# Designing a minibinder for CutA

The target is the divalent-cation tolerance protein CutA from Aphanocapsa feldmannii.

Target sequence: MVPLKLVLTTEGSAEAADTLARHLLRRRLVACASLVPCVSLYHWKGELRRDQEVQLQLKTTAEGLAALLAAITELHGYDLPALEVLDVDAAAAFGAWVVAESQPASS

Starting binder sequence: RLAEILARMERLVAEAGASDVKPKAFFEEDNLAVNFKEGPHGGLFVKIEDAENKSNEQIFARIDARFKEWIASR

Here is the predicted structure of the unmutated complex.
Amino acid sequence: MVPLKLVLTTEGSAEAADTLARHLLRRRLVACASLVPCVSLYHWKGELRRDQEVQLQLKTTAEGLAALLAAITELHGYDLPALEVLDVDAAAAFGAWVVAESQPASS
Amino acid sequence: RLAEILARMERLVAEAGASDVKPKAFFEEDNLAVNFKEGPHGGLFVKIEDAENKSNEQIFARIDARFKEWIASR
Repeated sequence: MVPLKLVLTTEGSAEAADTLARHLLRRRLVACASLVPCVSLYHWKGELRRDQEVQLQLKTTAEGLAALLAAITELHGYDLPALEVLDVDAAAAFGAWVVAESQPASS
Repeated sequence: RLAEILARMERLVAEAGASDVKPKAFFEEDNLAVNFKEGPHGGLFVKIEDAENKSNEQIFARIDARFKEWIASR
């Protein structure tokens, strides 16, 4: 098994989630991004809100995590985005692929 | 180029008196992603396709229109 980081964050639209995911992939901060439509309920300014959102499920390594979190914070459409990090174990071949694809290009 | 876009966004926020809204922008390939960030679930996202090949006037017109609509319904 290969240890990885699974990062969860949520954007307000499919377009925003797609744009963020493409940017993170291009910078090789994540090996893959899964985009999952969801409905979020929460209280905001004294009201119960119900919003259609898109959750990004991002796979990276412990070594790349700090750079990934910084990039999400800067680029995310929300000022206080959800950011959750899970420690996961991956099957060897998949984990090796994630490690290889999560190495930021030099230059 | 981003500096000019951010300056325009900051003017829009100031004129609306929306001090809790934080403007950010970045390019993704030739496209421009514009965020007026607000809270944990709020904000306005605008994607301007092929923005690298558009004038500042074209970009500002799109941002202005979307921001005015959003701020009125916020």

Every structure here is computed, and every verdict on binding is a prediction rather than a measurement.

## Step 1

What happens when the starting binder, our first parent, receives p.Asp20Gly in a loop and p.Gly42Trp in strand 3?

Prediction: The pair is neutral. Removing a charge and adding a large aromatic ring leaves the binder as it began, without a reliable placement on CutA, so there are no contacts to interpret. The parent stays.

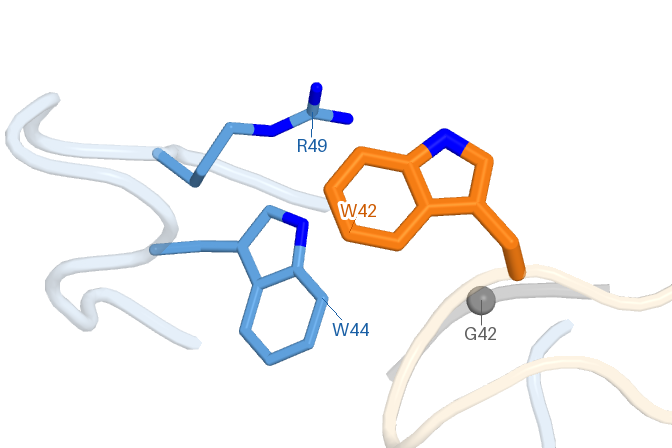
Binder mutation p.Gly42Trp near target Trp44 and Arg49, with the old side chain gray, the new one orange and target residues blue. The close-ups each come from a single predicted structure, whose polar contacts are dashed; only those that persist from model to model count as bonds in the text.

## Step 2

Do the loop mutations p.Glu29Gln and p.Arg74Lys make a difference?

Prediction: The variant comes out about level with the parent. Both changes are mild, one turning an acid into an amide and the other keeping a positive charge. The model still cannot place the binder with confidence, and neither is kept.

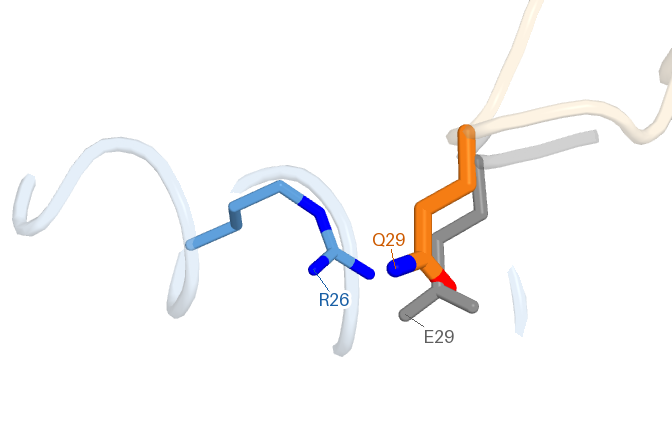
Binder mutation p.Glu29Gln beside target Arg26.

## Step 3

How does the binder fare with p.Pro40Asp in a loop and p.Phe45Met in strand 3?

Prediction: It is less likely to bind, by the model. A rigid proline becomes an acid and an aromatic ring becomes a flexible chain, but neither design docks convincingly, so contacts cannot explain the decline. Both mutations are dropped.

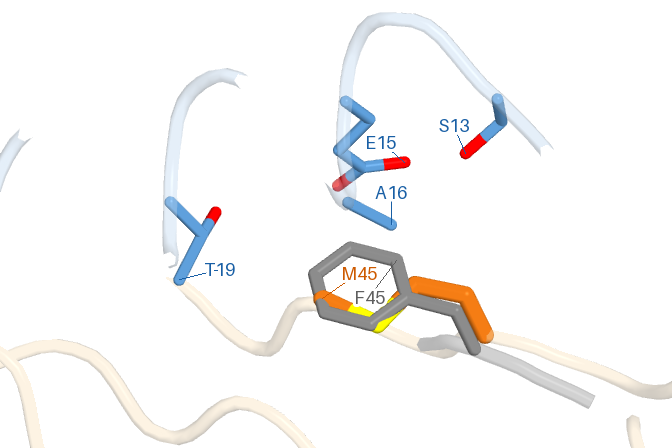
Binder mutation p.Phe45Met with target Ser13, Glu15, Ala16 and Thr19.

## Step 4

What if the same loop position takes p.Pro40Val alone?

Prediction: The mutation is beneficial, and this design becomes the parent. A well-defined complex appears, with binder Val40 resting against target Leu80. Valine's small, branched hydrocarbon suits a leucine neighbor. Replacing proline also restores a backbone NH and relaxes the loop's geometry, which may help the adjoining strand settle against the target.

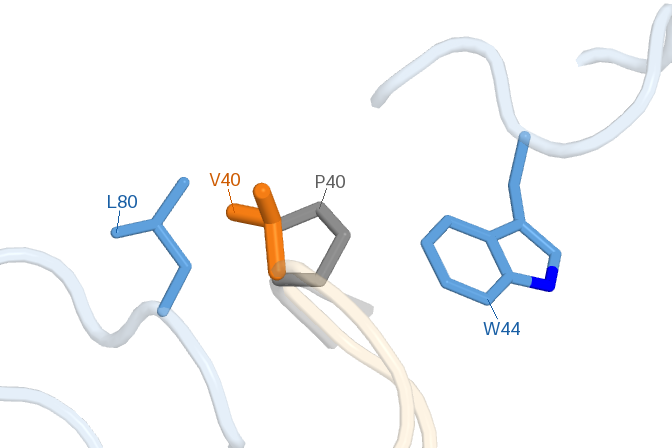
Binder mutation p.Pro40Val with target Trp44 and Leu80.

## Step 5

What follows from p.Lys22Phe in strand 1 together with p.Val40Ile?

Prediction: The variant is expected to be a weaker binder, and its placement becomes uncertain. In the parent, binder Lys22 forms a salt bridge with target Asp79, which phenylalanine cannot do. Isoleucine also adds bulk where Val40 meets target Leu80. Either change could be responsible, and the parent is retained.

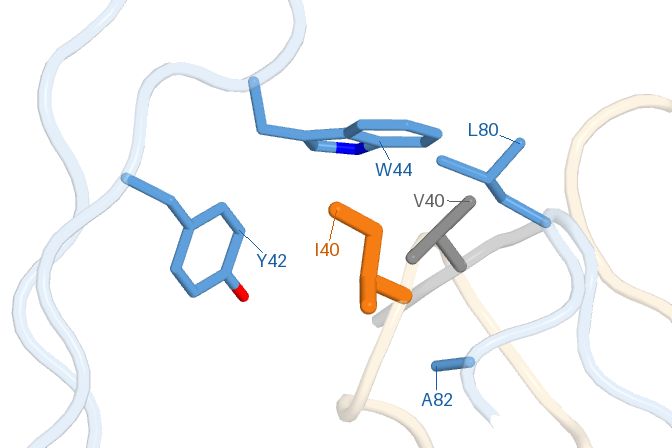
Binder mutation p.Val40Ile among target Tyr42, Trp44, Leu80 and Ala82.

## Step 6

How do p.Lys22Glu and p.Phe26Tyr in strand 1 combine with p.Glu29Pro in the following loop?

Prediction: The trio comes out behind, with no dependable docking, and is discarded. Binder Glu22 would put an acid beside target Asp79, while Pro29 gives up a salt bridge to target Arg26. The parent's Phe26 lies against target Thr19, His23 and Leu75. Tyrosine preserves that ring, so the charge changes seem the likelier causes.

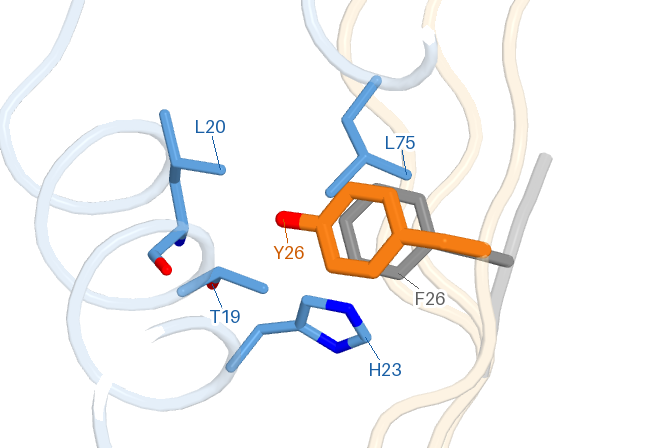
Binder mutation p.Phe26Tyr with target Thr19, Leu20, His23 and Leu75.

## Step 7

What is the effect of p.Glu29Gly, p.Asn35Glu in strand 2, and p.Arg74Lys?

Prediction: Together they are strongly deleterious, and the defined complex is lost. The parent's Asn35 hydrogen-bonds to the backbone of target Leu75 and sits against Gly77. Its amide can donate a hydrogen to a carbonyl, whereas charged glutamate cannot. Glycine forfeits the bridge to target Arg26, and binder position 74, near target Lys45 in the parent, stays positive. The blame cannot be divided, and none is kept.

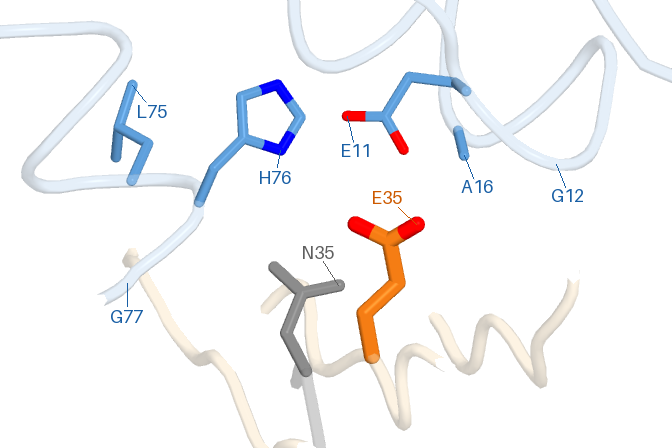
Binder mutation p.Asn35Glu near target Ala16, Leu75, His76 and Gly77.

## Step 8

Now consider p.Phe26Tyr with p.Glu38Gly in strand 2 and p.Gly42Asp in strand 3: what results?

Prediction: This design comes out ahead and becomes the parent. Binder Tyr26 keeps the ring's contacts with target Thr19, His23 and Leu75. Glu38 had leaned on target Trp44 and paired with Lys45; Gly38 instead makes a backbone-to-backbone hydrogen bond with target Asp79. Binder Asp42 now rests on Trp44, which Gly42 only grazed.

Meanwhile, binder Gly39 loses its backbone bonds to target Asp79 and Leu80, and binder His41 leaves Trp44. The strand seems to have found a better seat, though no single mutation can take the credit.

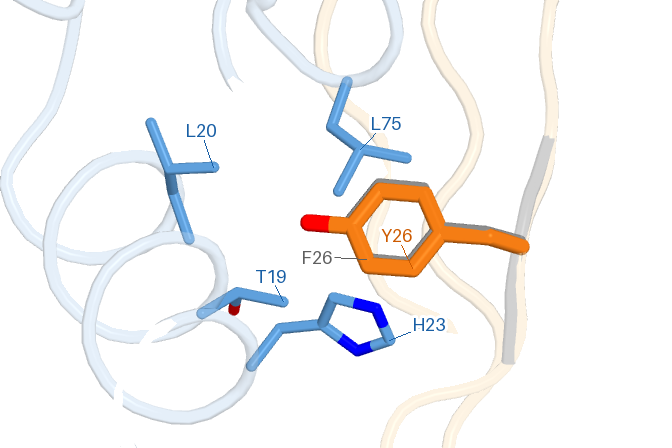
Binder mutation p.Phe26Tyr beside target Thr19, Leu20, His23 and Leu75.

## Step 9

Does shortening a strand 1 side chain with p.Glu28Ser matter?

Prediction: The change is neutral and is not adopted. Binder Glu28 lies against target Arg22 and His23, hydrogen-bonding to the histidine and forming a salt bridge with Arg26. Serine instead touches target Thr19 and bonds to its backbone. Binder Glu29 switches from target Arg26 to Arg22, and backbone bonds appear from binder Phe27 to target His23 and from binder Gly39 to target Asp79. These exchanges apparently offset the losses.

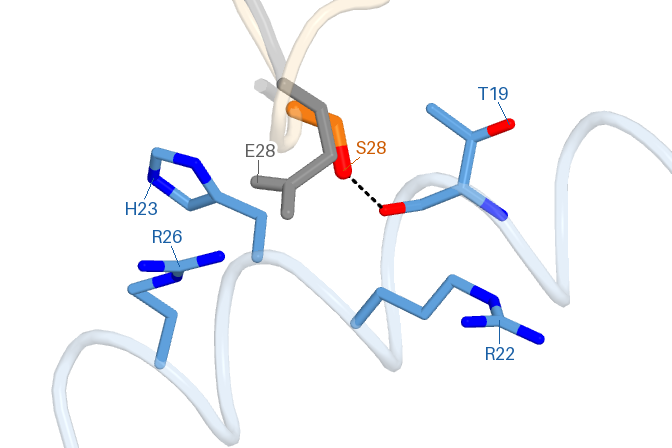
Binder mutation p.Glu28Ser with target Thr19, Arg22, His23 and Arg26.

## Step 10

What comes of p.Arg1Met at the binder's N-terminus and p.Arg62Met in helix 2?

Prediction: The pair is beneficial and is carried forward. Neither position holds a lasting contact with CutA before or after, so the interface offers no explanation. Removing positive charge may act indirectly, through the binder's fold or overall electrostatics.

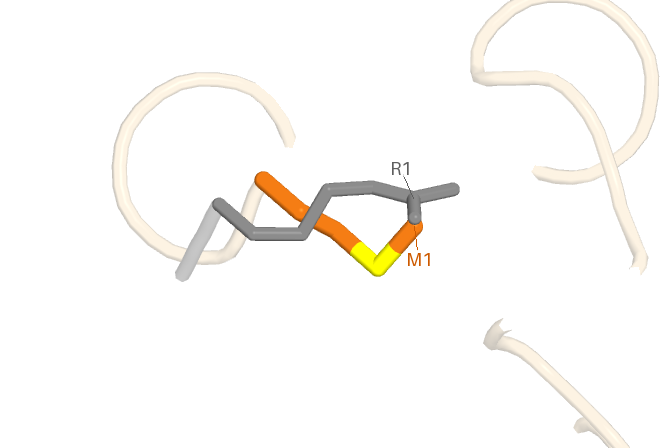
Binder mutation p.Arg1Met, with no target residue close enough to draw.

## Step 11

What does p.Gly39Ser do in strand 2?

Prediction: Binding is expected to stay about the same. Like glycine, serine only brushes target Tyr78, Asp79 and Leu80, suggesting that a small side chain fits here but adds little. Binder Val40 gains contact with target Trp44 without a clear benefit, and the parent stands.

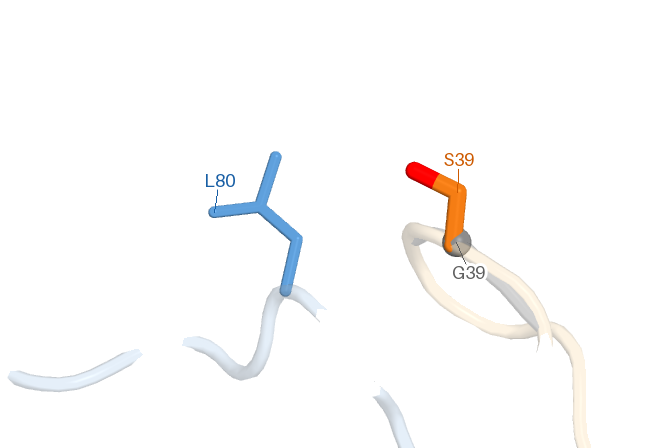
Binder mutation p.Gly39Ser near target Leu80.

## Step 12

How about two hydrophobic swaps, p.Val13Ile in helix 1 and p.Phe27Leu in strand 1?

Prediction: The design is more likely to bind, by the model, and becomes the parent. Binder position 13 stays off the interface, and Leu27 skims target His23 just as phenylalanine did. The gains lie elsewhere: binder Lys24 forms a salt bridge with target Glu74, and binder Gly39 regains its backbone bond to target Leu80. Altered packing inside the binder may present its strands more favorably.

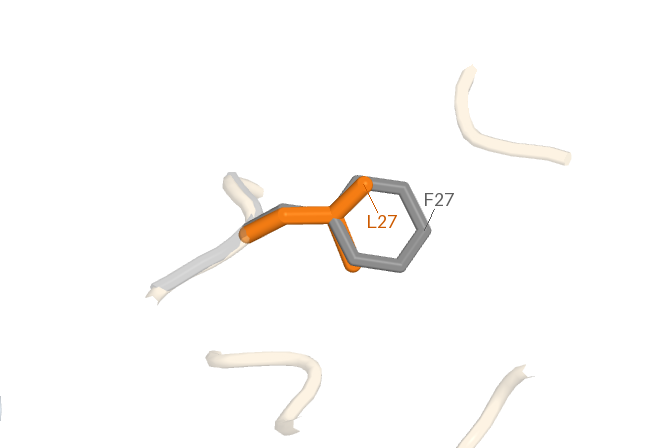
Binder mutation p.Phe27Leu, with no target residue near enough to be shown.

## Step 13

Where do p.Tyr26Lys in strand 1 and p.Lys37Asn in strand 2 lead?

Prediction: The variant falls far behind, can no longer be placed reliably, and is dropped. Lysine replaces the flat ring that covered target Thr19, His23 and Leu75 with a flexible, charged chain. The parent's Lys37 hydrogen-bonds to the backbone of target Thr73, Glu74 and His76 while lying along Tyr78 and Asp79. Carbonyls at a helix end welcome a positive group, and asparagine is both uncharged and probably too short. Either loss could be costly.

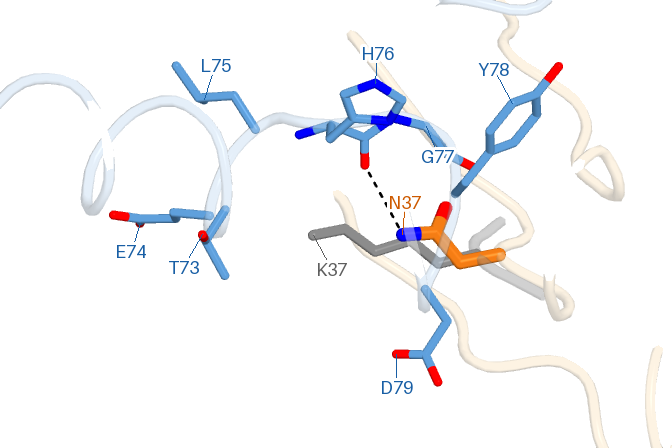
Binder mutation p.Lys37Asn with the target stretch from Thr73 to Asp79.

## Step 14

What happens with p.Glu29Ser plus the strand 2 mutations p.Asn35Arg and p.Phe36Glu?

Prediction: A much weaker binder is expected, with no settled position on CutA. Serine cannot keep the salt bridge to target Arg26. Arginine can donate hydrogen bonds, but may be too long for Asn35's place beside target Leu75 and Gly77. Binder Phe36 hardly meets Gly77, so an acid there might instead disturb the binder's own packing. The parent is unchanged.

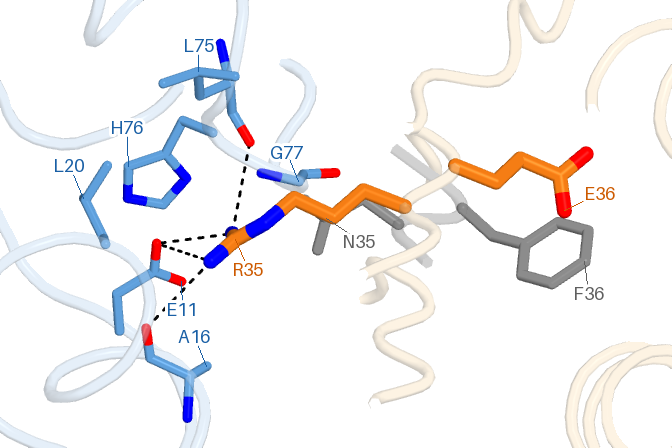
Binder mutations p.Asn35Arg and p.Phe36Glu near target Ala16, Leu75, His76 and Gly77.

## Step 15

How does the design respond to p.Lys24Arg in strand 1 and p.Asp42Pro in strand 3?

Prediction: The combination is highly deleterious, leaves the docking unresolved, and is set aside. Arginine retains the charge that binder Lys24 offers target Glu74, though in a different shape. Proline replaces the aspartate resting on target Trp44, removes a backbone NH and tends to disrupt strands. That makes it the stronger suspect, although it is not tested alone.

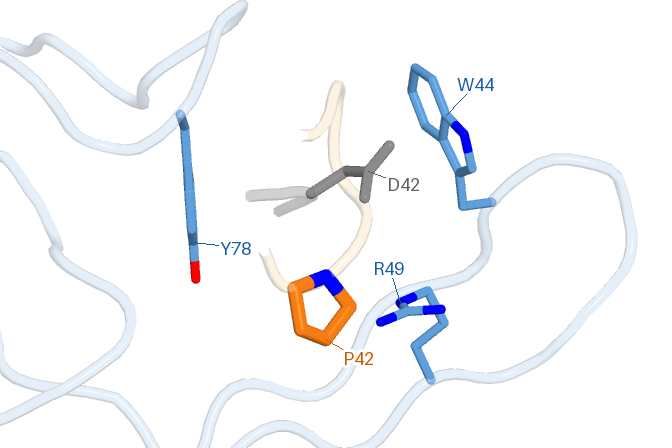
Binder mutation p.Asp42Pro with target Trp44, Arg49 and Tyr78.

## Step 16

What do the neighboring mutations p.His41Lys, in a loop, and p.Asp42Gly bring?

Prediction: The design is far less likely to bind, by the model, and is not kept. Binder His41 lies on target Tyr42 and hydrogen-bonds to Glu53. Lysine keeps Tyr42, adds Tyr78 and makes a salt bridge with Glu53, while Gly42 lets go of target Trp44.

Binder Val40 picks up Trp44, and binder Leu27 and Glu28 gain bonds to target His23, but the backbone bond between binder Gly39 and target Leu80 disappears. The contacts do not readily explain so large a fall, and a new salt bridge evidently guarantees nothing.

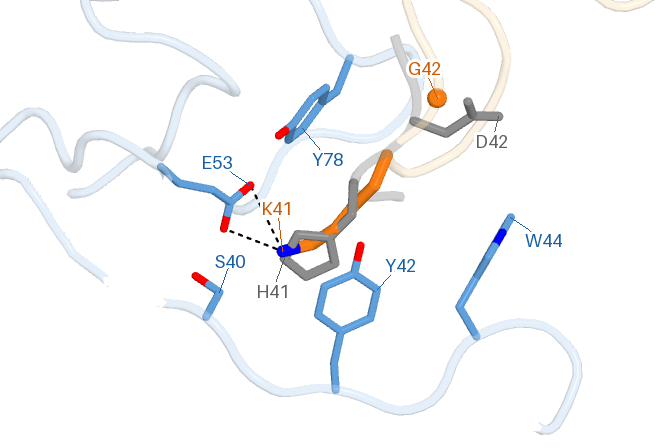
Binder mutations p.His41Lys and p.Asp42Gly with target Tyr42, Trp44, Glu53 and Tyr78.

## Step 17

What if p.Gly39Ser is joined by p.Met9Gln in helix 1 and p.Gln58Glu in helix 2?

Prediction: The result is expected to be a stronger binder and becomes the parent. Ser39 gives up glycine's backbone bond to target Leu80 and only skims Tyr78, Asp79 and Leu80, while binder Val40 gains Trp44. Neither helix position touches CutA consistently. Since serine alone was neutral in an earlier parent, the helix mutations or the changed background may matter, but the contacts do not settle it.

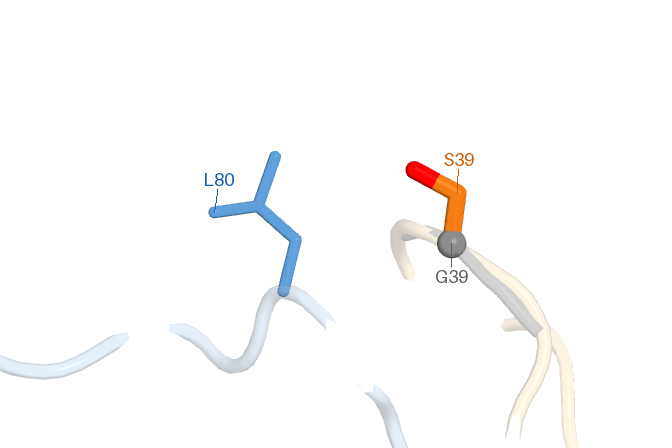
Binder mutation p.Gly39Ser next to target Leu80.

## Step 18

How do p.Leu6Lys in helix 1 and the loop mutations p.Glu29Asp and p.His41Gly play out?

Prediction: They come out behind, and the parent remains. Binder Asp29 preserves the salt bridge to target Arg26, but Gly41 loses histidine's packing on target Tyr42 and its hydrogen bond to Glu53. New contacts from binder Glu28, Ser39 and Val40 to target His23, Trp44 and Tyr42, respectively, apparently do not compensate. Lys6 is away from the interface, yet could unsettle the binder's fold.

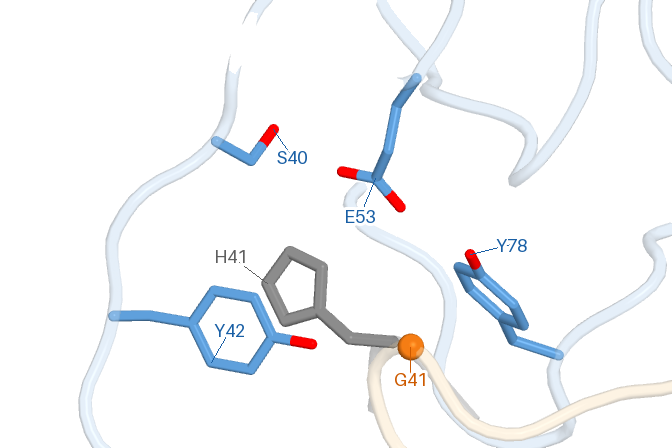
Binder mutation p.His41Gly with target Ser40, Tyr42, Glu53 and Tyr78.

## Step 19

What results from p.Glu29Leu together with p.Phe45Trp in strand 3?

Prediction: The pair is strongly deleterious and is discarded. Binder Leu29 cannot form a salt bridge and scarcely reaches target Arg26. Trp45 covers target Glu15, Ala16 and Thr19 as phenylalanine did, so its extra bulk finds no new partner. Binder Asn35 shifts its hydrogen bond from target Leu75 to Gly77, and binder Lys37 and Val40 lose touch with target Gly77 and Trp44, respectively. The larger ring may displace the sheet, though the lost charge could matter as much.

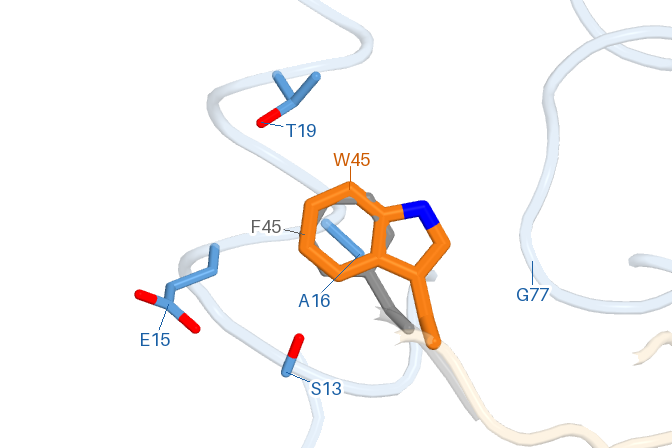
Binder mutation p.Phe45Trp with target Ser13, Glu15, Ala16, Thr19 and Gly77.

## What CutA wants from a binder

The best design is the parent from step 17, which accumulates the mutations of steps 4, 8, 10, 12 and 17. It has a confidently modelled interface and is predicted to be a far stronger binder than the start.

Final binder sequence: MLAEILARQERLIAEAGASDVKPKAYLEEDNLAVNFKGSVHDGLFVKIEDAENKSNEEIFAMIDARFKEWIASR

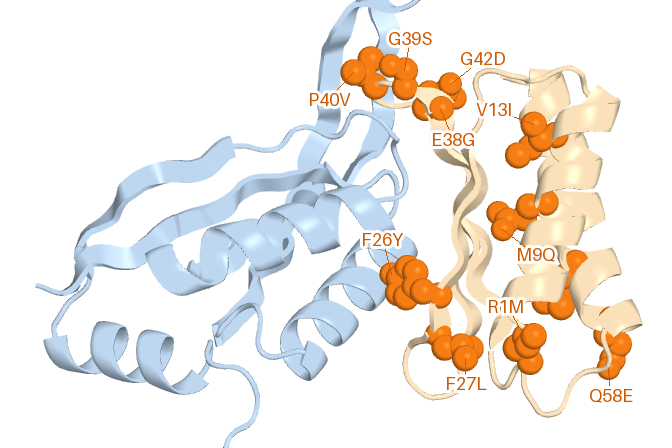
The whole final complex, with the target pale blue, the binder pale orange and side chains that differ from the start as orange spheres.

Along the target's Thr73 to Leu80 stretch, the predictions favor polar groups matched to the backbone: a short amide at binder position 35, a long, positive lysine at 37, and small residues at 38 and 39, with Gly38 bonding backbone to backbone with target Asp79. Binder Lys22 and Lys24 complement target Asp79 and Glu74.

Beside that stretch, a compact hydrophobic valine at binder position 40 meets target Leu80 and Trp44, and it is the only mutation shown to help on its own. Binder His41 suits target Tyr42 and Glu53, and binder Asp42 rests on Trp44.

Against the target helix running from Glu15 to Arg26, the predictions favor single aromatic rings, tyrosine or phenylalanine at binder position 26 and phenylalanine at 45. An acid at binder position 29 pairs with target Arg26, as does Glu28, although serine is tolerated at 28. Binder Lys47 also lies against target Glu15.

The predictions disfavor proline at binder position 40, and designs that remove the charges at 22, 29 or 37, lengthen 35, replace His41, enlarge Phe45 or put proline at 42. Most of these warnings come from combined mutations, so their individual weight is uncertain. Positions away from the interface also deserve attention, since changes there can improve predicted binding without touching CutA.